The target was the DUF1491 domain-containing protein from Hyphomicrobiales, and the binder was an antibody Fv.

Target sequence: MVRLTSDFWVSALIRKVEGAGGFAYLARRGAGEAGAIFVRVSGCSGRSDLYAPAPQASYDDEADGERRFQRILHEADDLAIGERMEREIRFDPDLWLVELENIGATAEFLALAPEN

Starting binder, heavy (H:) and light (L:) variable domains: VH: QVQLQQSDAELVKPGASVKISCKASGYTFSMYAMHWAKQKPEQGLEWIGYIYAFFGTTKYNEKFKGKATLTADKSSSTAYMQLNSLTSEDSAVYFCKRRPLDHWGQGTTLTVSS VL: DIQMTQSPASLSVSVGETVTITCRASENIGKSLAWYQQKQGKSPQLLVYAASNLADGVPSRFSGSGSGTQYSLKINSLQSEDFGSYYCQHVSPNSYTFGGGTRLEIK

Predicted starting complex, target first:
Amino acid sequence: MVRLTSDFWVSALIRKVEGAGGFAYLARRGAGEAGAIFVRVSGCSGRSDLYAPAPQASYDDEADGERRFQRILHEADDLAIGERMEREIRFDPDLWLVELENIGATAEFLALAPEN
Amino acid sequence: QVQLQQSDAELVKPGASVKISCKASGYTFSMYAMHWAKQKPEQGLEWIGYIYAFFGTTKYNEKFKGKATLTADKSSSTAYMQLNSLTSEDSAVYFCKRRPLDHWGQGTTLTVSS
Amino acid sequence: DIQMTQSPASLSVSVGETVTITCRASENIGKSLAWYQQKQGKSPQLLVYAASNLADGVPSRFSGSGSGTQYSLKINSLQSEDFGSYYCQHVSPNSYTFGGGTRLEIK
């Protein structure tokens, strides 16, 4: 199955979150076809979780085509999120960052890999 | 509490440039986009663009490309909008706003008069 | 660009009446629409996001609805503090277009 482009996938996520009463924002646009997608999820505490593409989901389920995510920061402050994203951009300047607020359970919006 | 404090009203001549500021407090300025909008009484609100200071990224309404330039100073938590080649059509109130969950500045009135 | 057509442009009503303001998008915007209230001489304030969600502190007499290309803001039992201007806005990564506004005046 052909995977959605990053551009379309991000647009669909934003619409889904807003339709469910959450708030979504595109903080950084990446490469439209295949840029890696990072997601920042803000909690009510003023801290955020940061999600990155899961590294090995495509091996085990290539017919799925689903993008899977791994939490790489848990309840981090804004500066920690920023510092991590600087490192990620140095490795991959084509990445996207989407920011979500007021979404309840993240698993309703992102397919999550098992916790590492 | 989030506060956005904009610079004072400006009276300028046609052809000049002006730089309007928006100083933010009460949140981590660089980690949120700052939007700008223009309001003329007879034309309502128009979106100009935004800047996300942490990444240095900007996006502009095509109508305002070449007219507006958005910058930010992270150390002072201040966003700026420069307007060039002013004409009477640029006379308006200009607002900064932090993204949709949020706060508008009080507005800066620009009057372009010969 | 997506165009947002708002109607009516102005409306004279009495306190206690029910008001509906509409906003039409030039294409399907998937409920990516906000409503703002602006009182004379003040900055706009968010009323509704994602077409139907009330912002914090907004009285329940306000409600948003719609999908596709047609959206409405309804004000039940209008109060004296509700007079002013109202704007819709398409809010998405690709577009932040405002509607033309509706001025709500005391009859």

Both the structures and the binding effects described here were computed, and none was measured. Binder residues carry the prefix H: or L:, target residues carry none, and numbering runs sequentially along each chain.

## Trial 1: H:F55M

If H:F55M had to be summed up in a word, the prediction would be "worse", and by a large margin. H:F55 sits in CDR-H2, where its aromatic ring packed against A27, R28, I89 and L97 of the target. Methionine is also hydrophobic, but it is slimmer and has no ring. The model could not place the mutant reliably, so its contacts cannot be read. The likeliest inference is that a flexible thioether chain was a poor substitute for a broad ring in this largely nonpolar patch. The starting design remained the current lead, with phenylalanine at H:55.

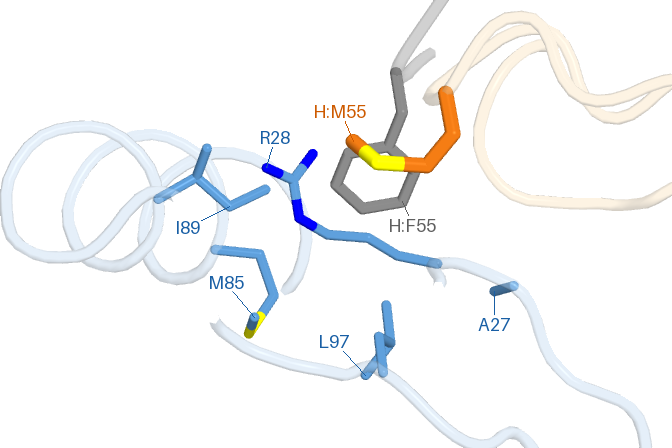
Close-up of H:F55M near A27, R28, M85, I89 and L97, with the old side chain in gray, the new one in orange and the target's residues in blue. In every panel, a dashed line is a polar contact in that particular model; the description keeps to bonds found in a majority of the models.

## Trial 2: H:P100W + L:V91D

The second trial evaluated H:P100W + L:V91D together, and this binder was predicted to bind far more strongly than the current lead. H:P100, in CDR-H3, had made no lasting contact with the target. The tryptophan that replaced it packed on F23, S42, G43, C44, E101 and N102. L:V91, in CDR-L3, had only grazed E18, and the aspartate did no more, despite carrying the same negative charge as that residue. Elsewhere, H:M31 came to pack on R40, H:Y50 hydrogen-bonded to the backbone of L26, and H:R99 formed a salt bridge with E18. The large aromatic surface of tryptophan probably contributed to the gain, but the two mutations were not separated, so neither can be given the credit. Both were carried forward in the new current lead.

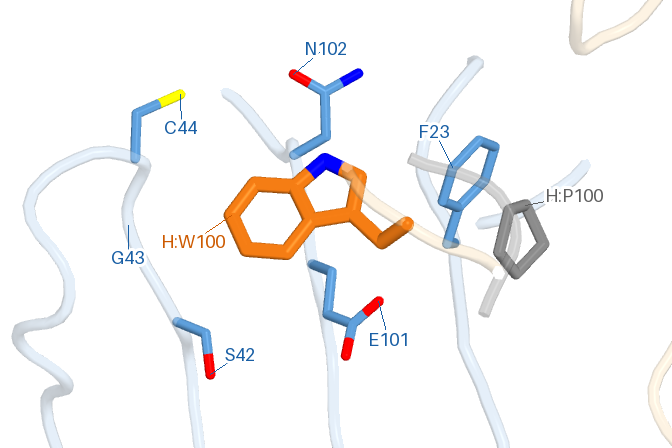
Close-up of H:P100W, with the old binder laid onto the new pose, near F23, S42, G43, C44, E101 and N102.

## Trial 3: H:Y32E + H:F54L

In the H:Y32E + H:F54L variant, the predicted interaction with the target was greatly weakened. H:Y32, in CDR-H1, had both packed on D78 and hydrogen-bonded to it, whereas the glutamate kept no steady contact. In CDR-H2, H:F54 had packed on G82 and E86, and the leucine retained only E86. Three other contacts disappeared: H:M31 against R40, the hydrogen bond from H:Y52 to R40, and the salt bridge between H:R99 and E18. A new hydrogen bond from L:S92 to E18 did not make up for them. An acidic side chain facing the acidic D78 is a plausible cause, although the smaller residue at H:54 may have added to the loss. The current lead from trial 2 was retained.

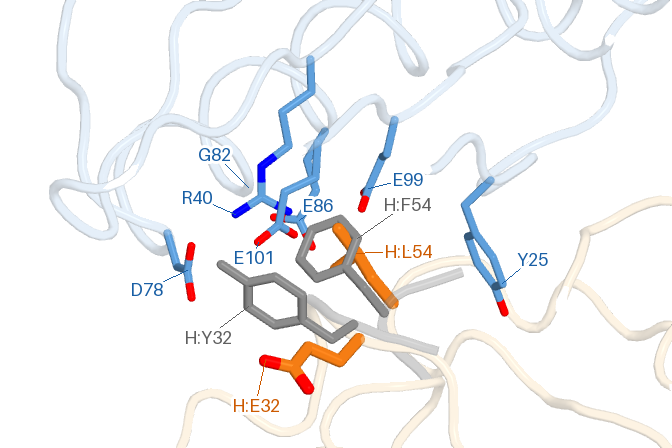
Close-up of H:Y32E and H:F54L near Y25, R40, D78, G82, E86, E99 and E101.

## Trial 4: L:S32G

In this model, L:S32G appeared to leave the binder better at binding the target. L:S32 lies in CDR-L1 and had hydrogen-bonded to E18. Glycine, with no side chain, gave up that bond and made only passing contact with E18, G19 and G21. L:P93 also stopped packing on E18. In return, the neighbouring L:K31 formed a hydrogen bond, backbone to backbone, with G19. Removing a side chain may have let the loop settle into this pairing, which would suit a glycine-rich stretch of the target, but that remains an inference. L:S32G joined H:P100W and L:V91D in the current lead.

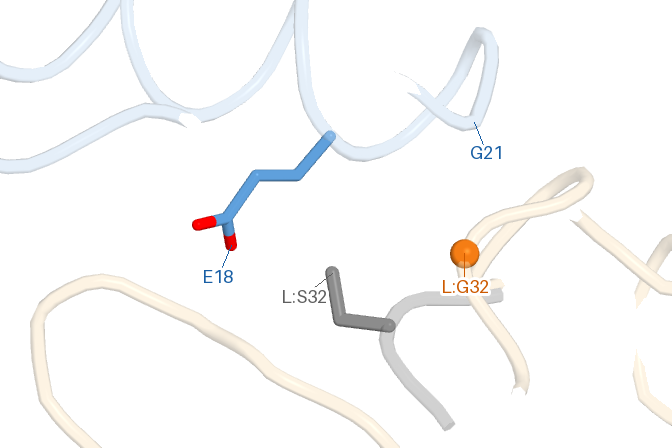
Close-up of L:S32G near E18 and G21 of the target.

## Trial 5: L:Y96R

If one word had to describe L:Y96R, it would be "better", again as a prediction. L:Y96, in CDR-L3, had touched A24 and Y25 only lightly. The arginine that replaced it formed a salt bridge with E18. A positive charge is a natural partner for this glutamate, so the new ion pair is a reasonable candidate for the gain, though a single comparison cannot establish it. The mutation was kept, and the current lead now held H:P100W, L:V91D, L:S32G and L:Y96R.

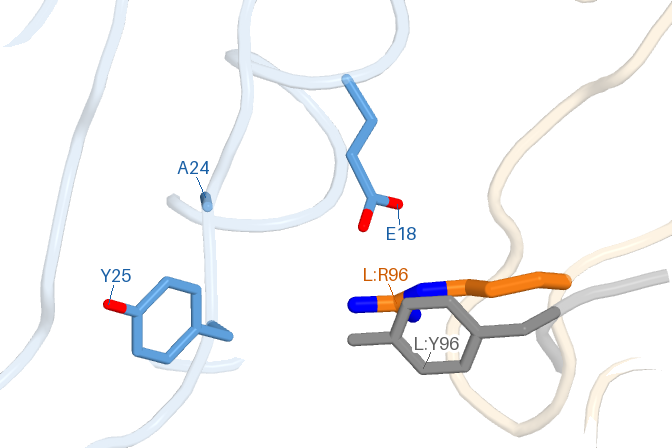
Close-up of L:Y96R near E18, A24 and Y25.

## Trial 6: H:T28D + H:F54T

The next binder evaluated carried H:T28D + H:F54T, and it was predicted to bind more weakly than the current lead. In CDR-H1, H:T28 had packed on D78 and hydrogen-bonded to it. The aspartate still packed there, but it lost the hydrogen bond and set one negative charge beside another. In CDR-H2, threonine at H:54 lost the packing of phenylalanine on G82 and E86. The hydrogen bond from H:Y52 to R40 was lost as well. Charge repulsion at D78 and the missing aromatic ring are both credible causes, and the trial did not separate them. The current lead was unchanged.

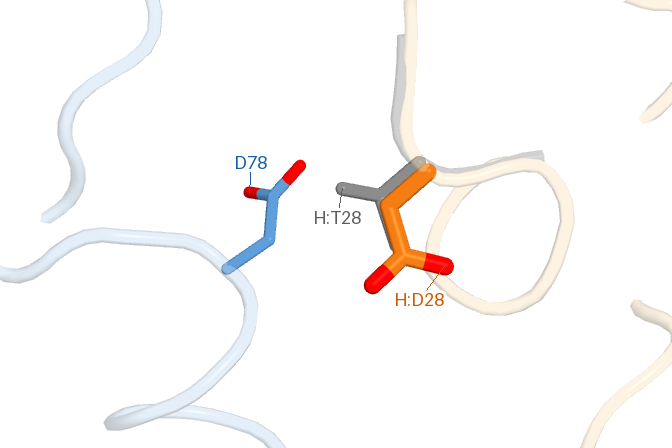
Close-up of H:T28D near D78 of the target.

## Trial 7: H:F55L

In the H:F55L variant, the interaction with the target was predicted to be weakened, and severely. The phenylalanine in CDR-H2 had packed on A27, R28, I89 and L97. Leucine kept only the contact with I89, and packing of L:D91 on E18 was also lost. Leucine is as greasy as this patch would seem to require, so hydrophobicity alone was apparently not enough. The smaller side chain probably could not cover the surface that the ring had spanned. H:F55 stayed in the current lead.

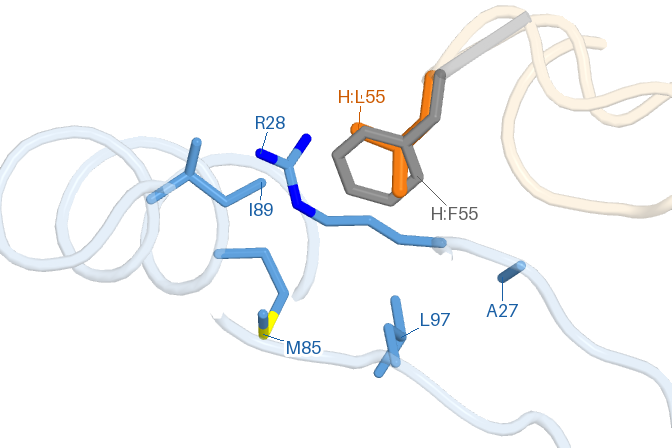
Close-up of H:F55L near A27, R28, M85, I89 and L97.

## Trial 8: H:W100L + L:G30S

In this model, H:W100L + L:G30S appeared to leave the binder far worse at binding the target. In the current lead, H:W100 of CDR-H3 packed on F23, E101 and N102, and leucine kept only E101. In CDR-L1, L:G30 had brushed against G19, and the serine packed on it more fully. That contact came with the loss of the backbone pairing between L:K31 and G19, and L:D91 no longer packed on E18. L:Y49 gained a contact with F23. The loss of tryptophan's broad aromatic face is a likely contributor, but the serine may also have disturbed its loop, so the blame cannot be divided. Both mutations were dropped.

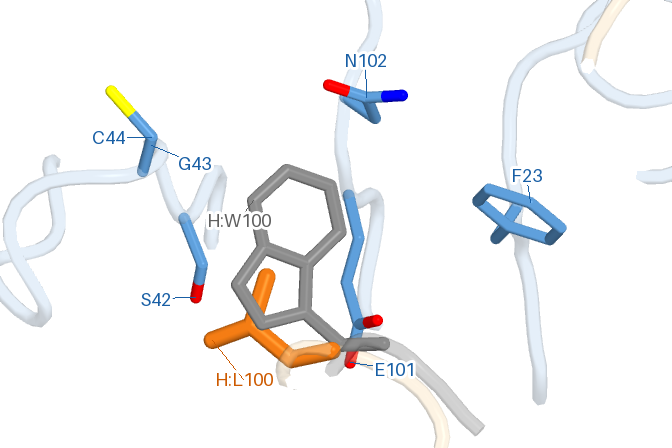
Close-up of H:W100L near F23, S42, G43, C44, E101 and N102.

## Trial 9: H:F55Q

For H:F55Q the one-word summary would be "worse", as the model predicted it. In place of the phenylalanine's packing on A27, R28, I89 and L97, glutamine packed only on R28 and hydrogen-bonded to the backbone of R29. The whole pose shifted. H:T28 and H:H35 gained contacts with D78 and Y25 respectively, while H:M31 lost D78, H:A33 lost its backbone hydrogen bond to Y25, and H:F54 lost G82. A polar side chain could find a hydrogen bond here, but it probably could not replace the nonpolar packing. The current lead kept its phenylalanine.

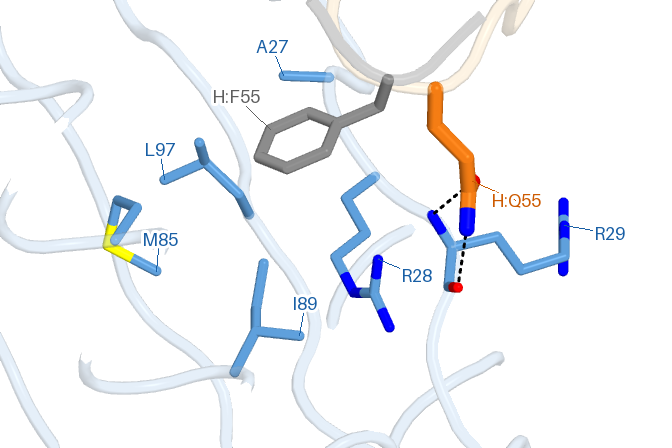
Close-up of H:F55Q near A27, R28, R29, M85, I89 and L97.

## Trial 10: H:R99G

The tenth trial evaluated H:R99G, and this binder was predicted to bind about as strongly as the current lead. H:R99, in CDR-H3, packed on F23, and glycine left no steady contact in its place. L:D91 also ceased to pack on E18. The absence of any clear penalty suggests that the arginine's packing contributed little in this context. The contacts do not show what, if anything, compensated for its removal. H:R99 was retained.

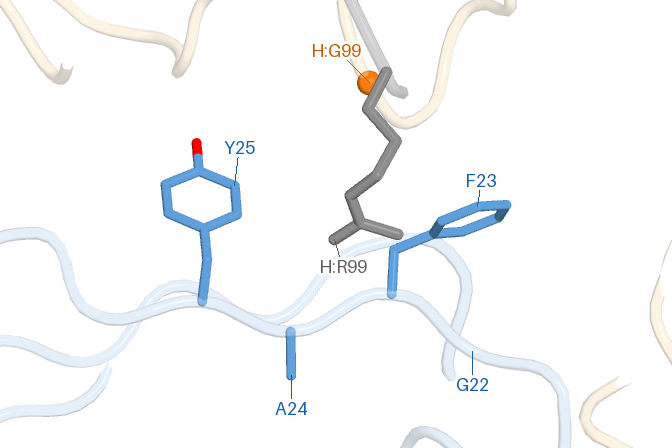
Close-up of H:R99G near G22, F23, A24 and Y25.

## Trial 11: L:R96L

In the L:R96L variant, the predicted interaction with the target was essentially preserved. The mutation removed the salt bridge that the CDR-L3 arginine had made with E18, and leucine formed no steady contact of its own. The ion pair therefore cannot, by itself, explain the gain seen in trial 5. An alternative inference is that part of that gain came from removing the tyrosine, but the contacts do not settle the matter. Arginine stayed in the current lead.

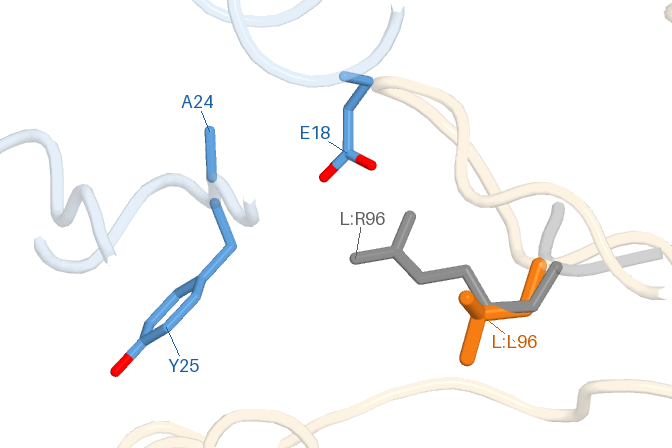
Close-up of L:R96L near E18, A24 and Y25.

## Trial 12: L:P93A

In this model, L:P93A appeared to leave the binder no better or worse at binding the target. L:P93, in CDR-L3, had packed on R15. The alanine lost that contact, but its backbone hydrogen-bonded to E18. L:D91, previously packed on E18 with its like charge close by, moved out of contact. The new hydrogen bond may have offset the lost packing, leaving little net change. Proline was retained.

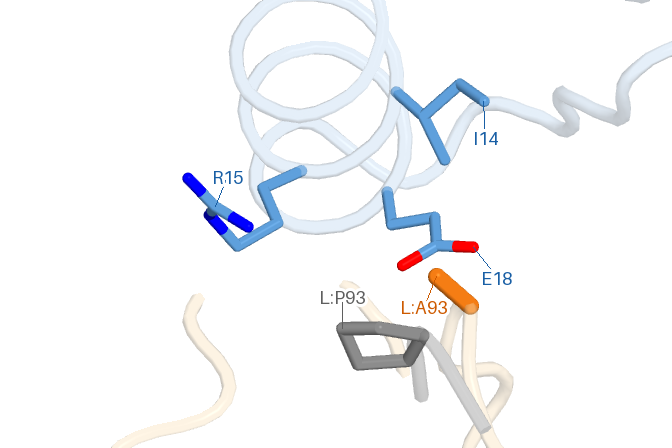
Close-up of L:P93A near I14, R15 and E18.

## Trial 13: H:Y52N + L:K31Y

A single word for H:Y52N + L:K31Y would be "worse", and the predicted loss was large. H:Y52, in CDR-H2, had packed on Y25, A27 and E99 and hydrogen-bonded to R40 and E99. L:K31, in CDR-L1, had paired with G19 through its backbone and packed on A20. Neither replacement could be placed with confidence, so no new contacts can be described. Asparagine is polar but small and has no aromatic ring, so it probably could not do both of the tyrosine's jobs. The share due to L:K31Y is unknown. The current lead stood.

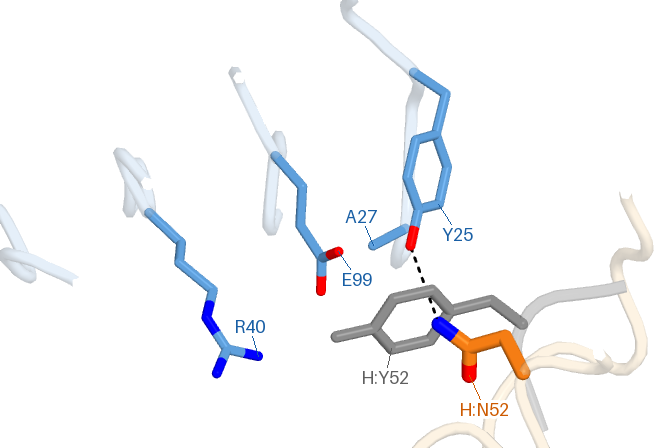
Close-up of H:Y52N near Y25, A27, R40 and E99.

## Trial 14: H:T57F

When H:T57F was evaluated, the binder was predicted to bind about as strongly as the current lead. H:T57, in CDR-H2, had packed on A27 and hydrogen-bonded to its backbone. Phenylalanine gave up the hydrogen bond, kept the packing and extended it to L26. Added hydrophobic contact probably balanced the lost polar one, so the position seems to tolerate either kind of side chain. Threonine was kept.

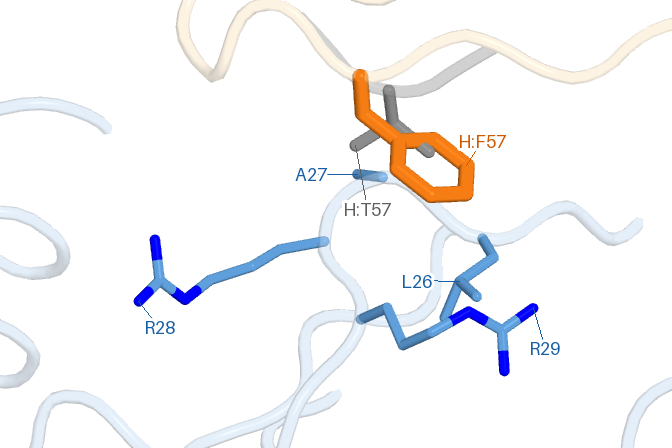
Close-up of H:T57F near L26, A27, R28 and R29.

## Trial 15: H:M31F + H:Y32T

In the H:M31F + H:Y32T variant, the predicted interaction with the target was greatly weakened. Both residues lie in CDR-H1. H:M31 had packed on R40, D78, I81 and G82, and phenylalanine kept only G82, along with the backbone hydrogen bond to R40. H:Y32 had hydrogen-bonded to R40 and D78, and threonine merely skimmed D78. The hydrogen bond from H:T28 to D78, the backbone bond from H:A33 to Y25 and the packing of H:F54 on G82 also went, while L:P93 gained packing on E18. Threonine is probably too small to replace the tyrosine, but the effects of the two mutations cannot be separated. Neither was carried forward.

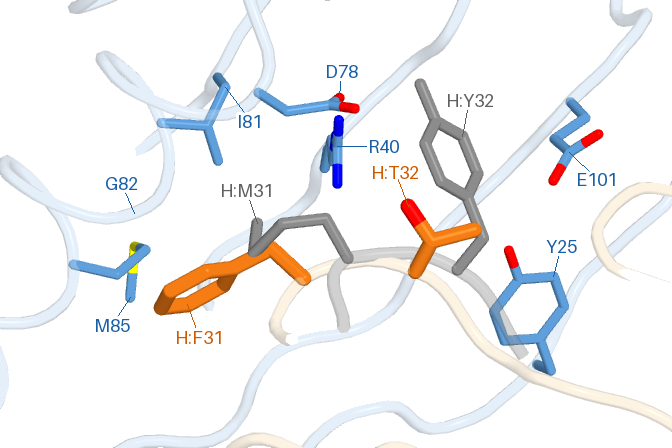
Close-up of H:M31F and H:Y32T near Y25, R40, D78, I81, G82, M85 and E101.

## Trial 16: L:K31R

In this model, L:K31R appeared to leave the binder neither better nor worse at binding the target. The backbone pairing with G19 in CDR-L1 was unchanged. Lysine's packing on A20 was replaced by a hydrogen bond from the arginine side chain to the backbone of A20. The two side chains are both long and positively charged, which probably explains the small effect. Lysine remained.

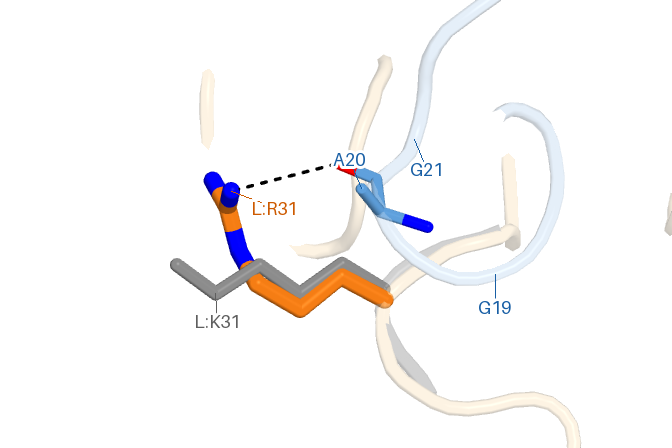
Close-up of L:K31R near G19, A20 and G21.

## The final design and what the target favors

The best design overall was the lead established in trial 5, carrying H:P100W, L:V91D, L:S32G and L:Y96R. It was predicted to bind far more strongly than the starting design.

Final binder, heavy and light variable domains: VH: QVQLQQSDAELVKPGASVKISCKASGYTFSMYAMHWAKQKPEQGLEWIGYIYAFFGTTKYNEKFKGKATLTADKSSSTAYMQLNSLTSEDSAVYFCKRRWLDHWGQGTTLTVSS VL: DIQMTQSPASLSVSVGETVTITCRASENIGKGLAWYQQKQGKSPQLLVYAASNLADGVPSRFSGSGSGTQYSLKINSLQSEDFGSYYCQHDSPNSRTFGGGTRLEIK

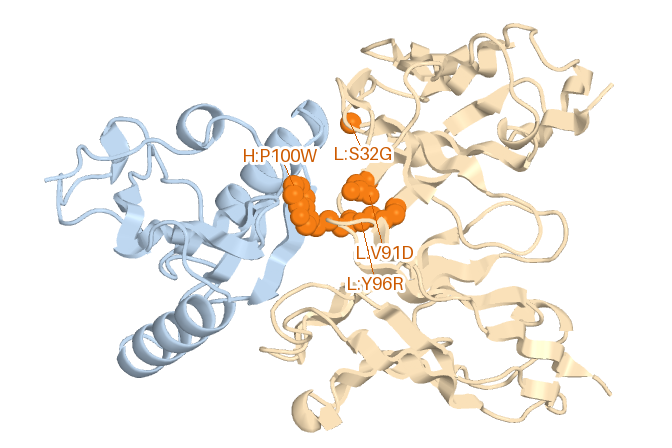
The whole final complex, with the target in pale blue, the binder in pale orange and the side chains that differ from the start shown as orange spheres.

The predictions favored a binder whose heavy chain carries most of the interface. The clearest lesson concerned H:55, where phenylalanine covered A27, R28, I89 and L97. Methionine, leucine and glutamine were each tested there alone, and all were predicted to be worse, so this patch appears to want an aromatic ring rather than just any hydrophobic or polar side chain.

Other lessons are less certain because mutations were combined. Tryptophan at H:100, packed on F23, E101 and N102, was favored over both proline and leucine, but a second mutation was present each time. Tyrosines at H:32 and H:52, which join aromatic bulk to hydrogen bonding around D78, R40 and E99, also seem worth keeping. Every variant that replaced one of them was predicted to be far worse, though always with a partner mutation. The same caution applies to phenylalanine at H:54, beside G82 and E86. Near D78, an added acidic side chain is best avoided: both variants that introduced one, at H:28 and H:32, were predicted to lose strength.

The light chain contributes around E18, G19 and A20. Glycine at L:32 was favored over serine, and at L:31 lysine and arginine served equally well. Arginine at L:96 improved on tyrosine, but leucine matched it, so the salt bridge to E18 looks optional. H:57, H:99 and L:93 also tolerated the single changes tried, which makes them more promising places for further variation than the aromatic positions of the heavy chain.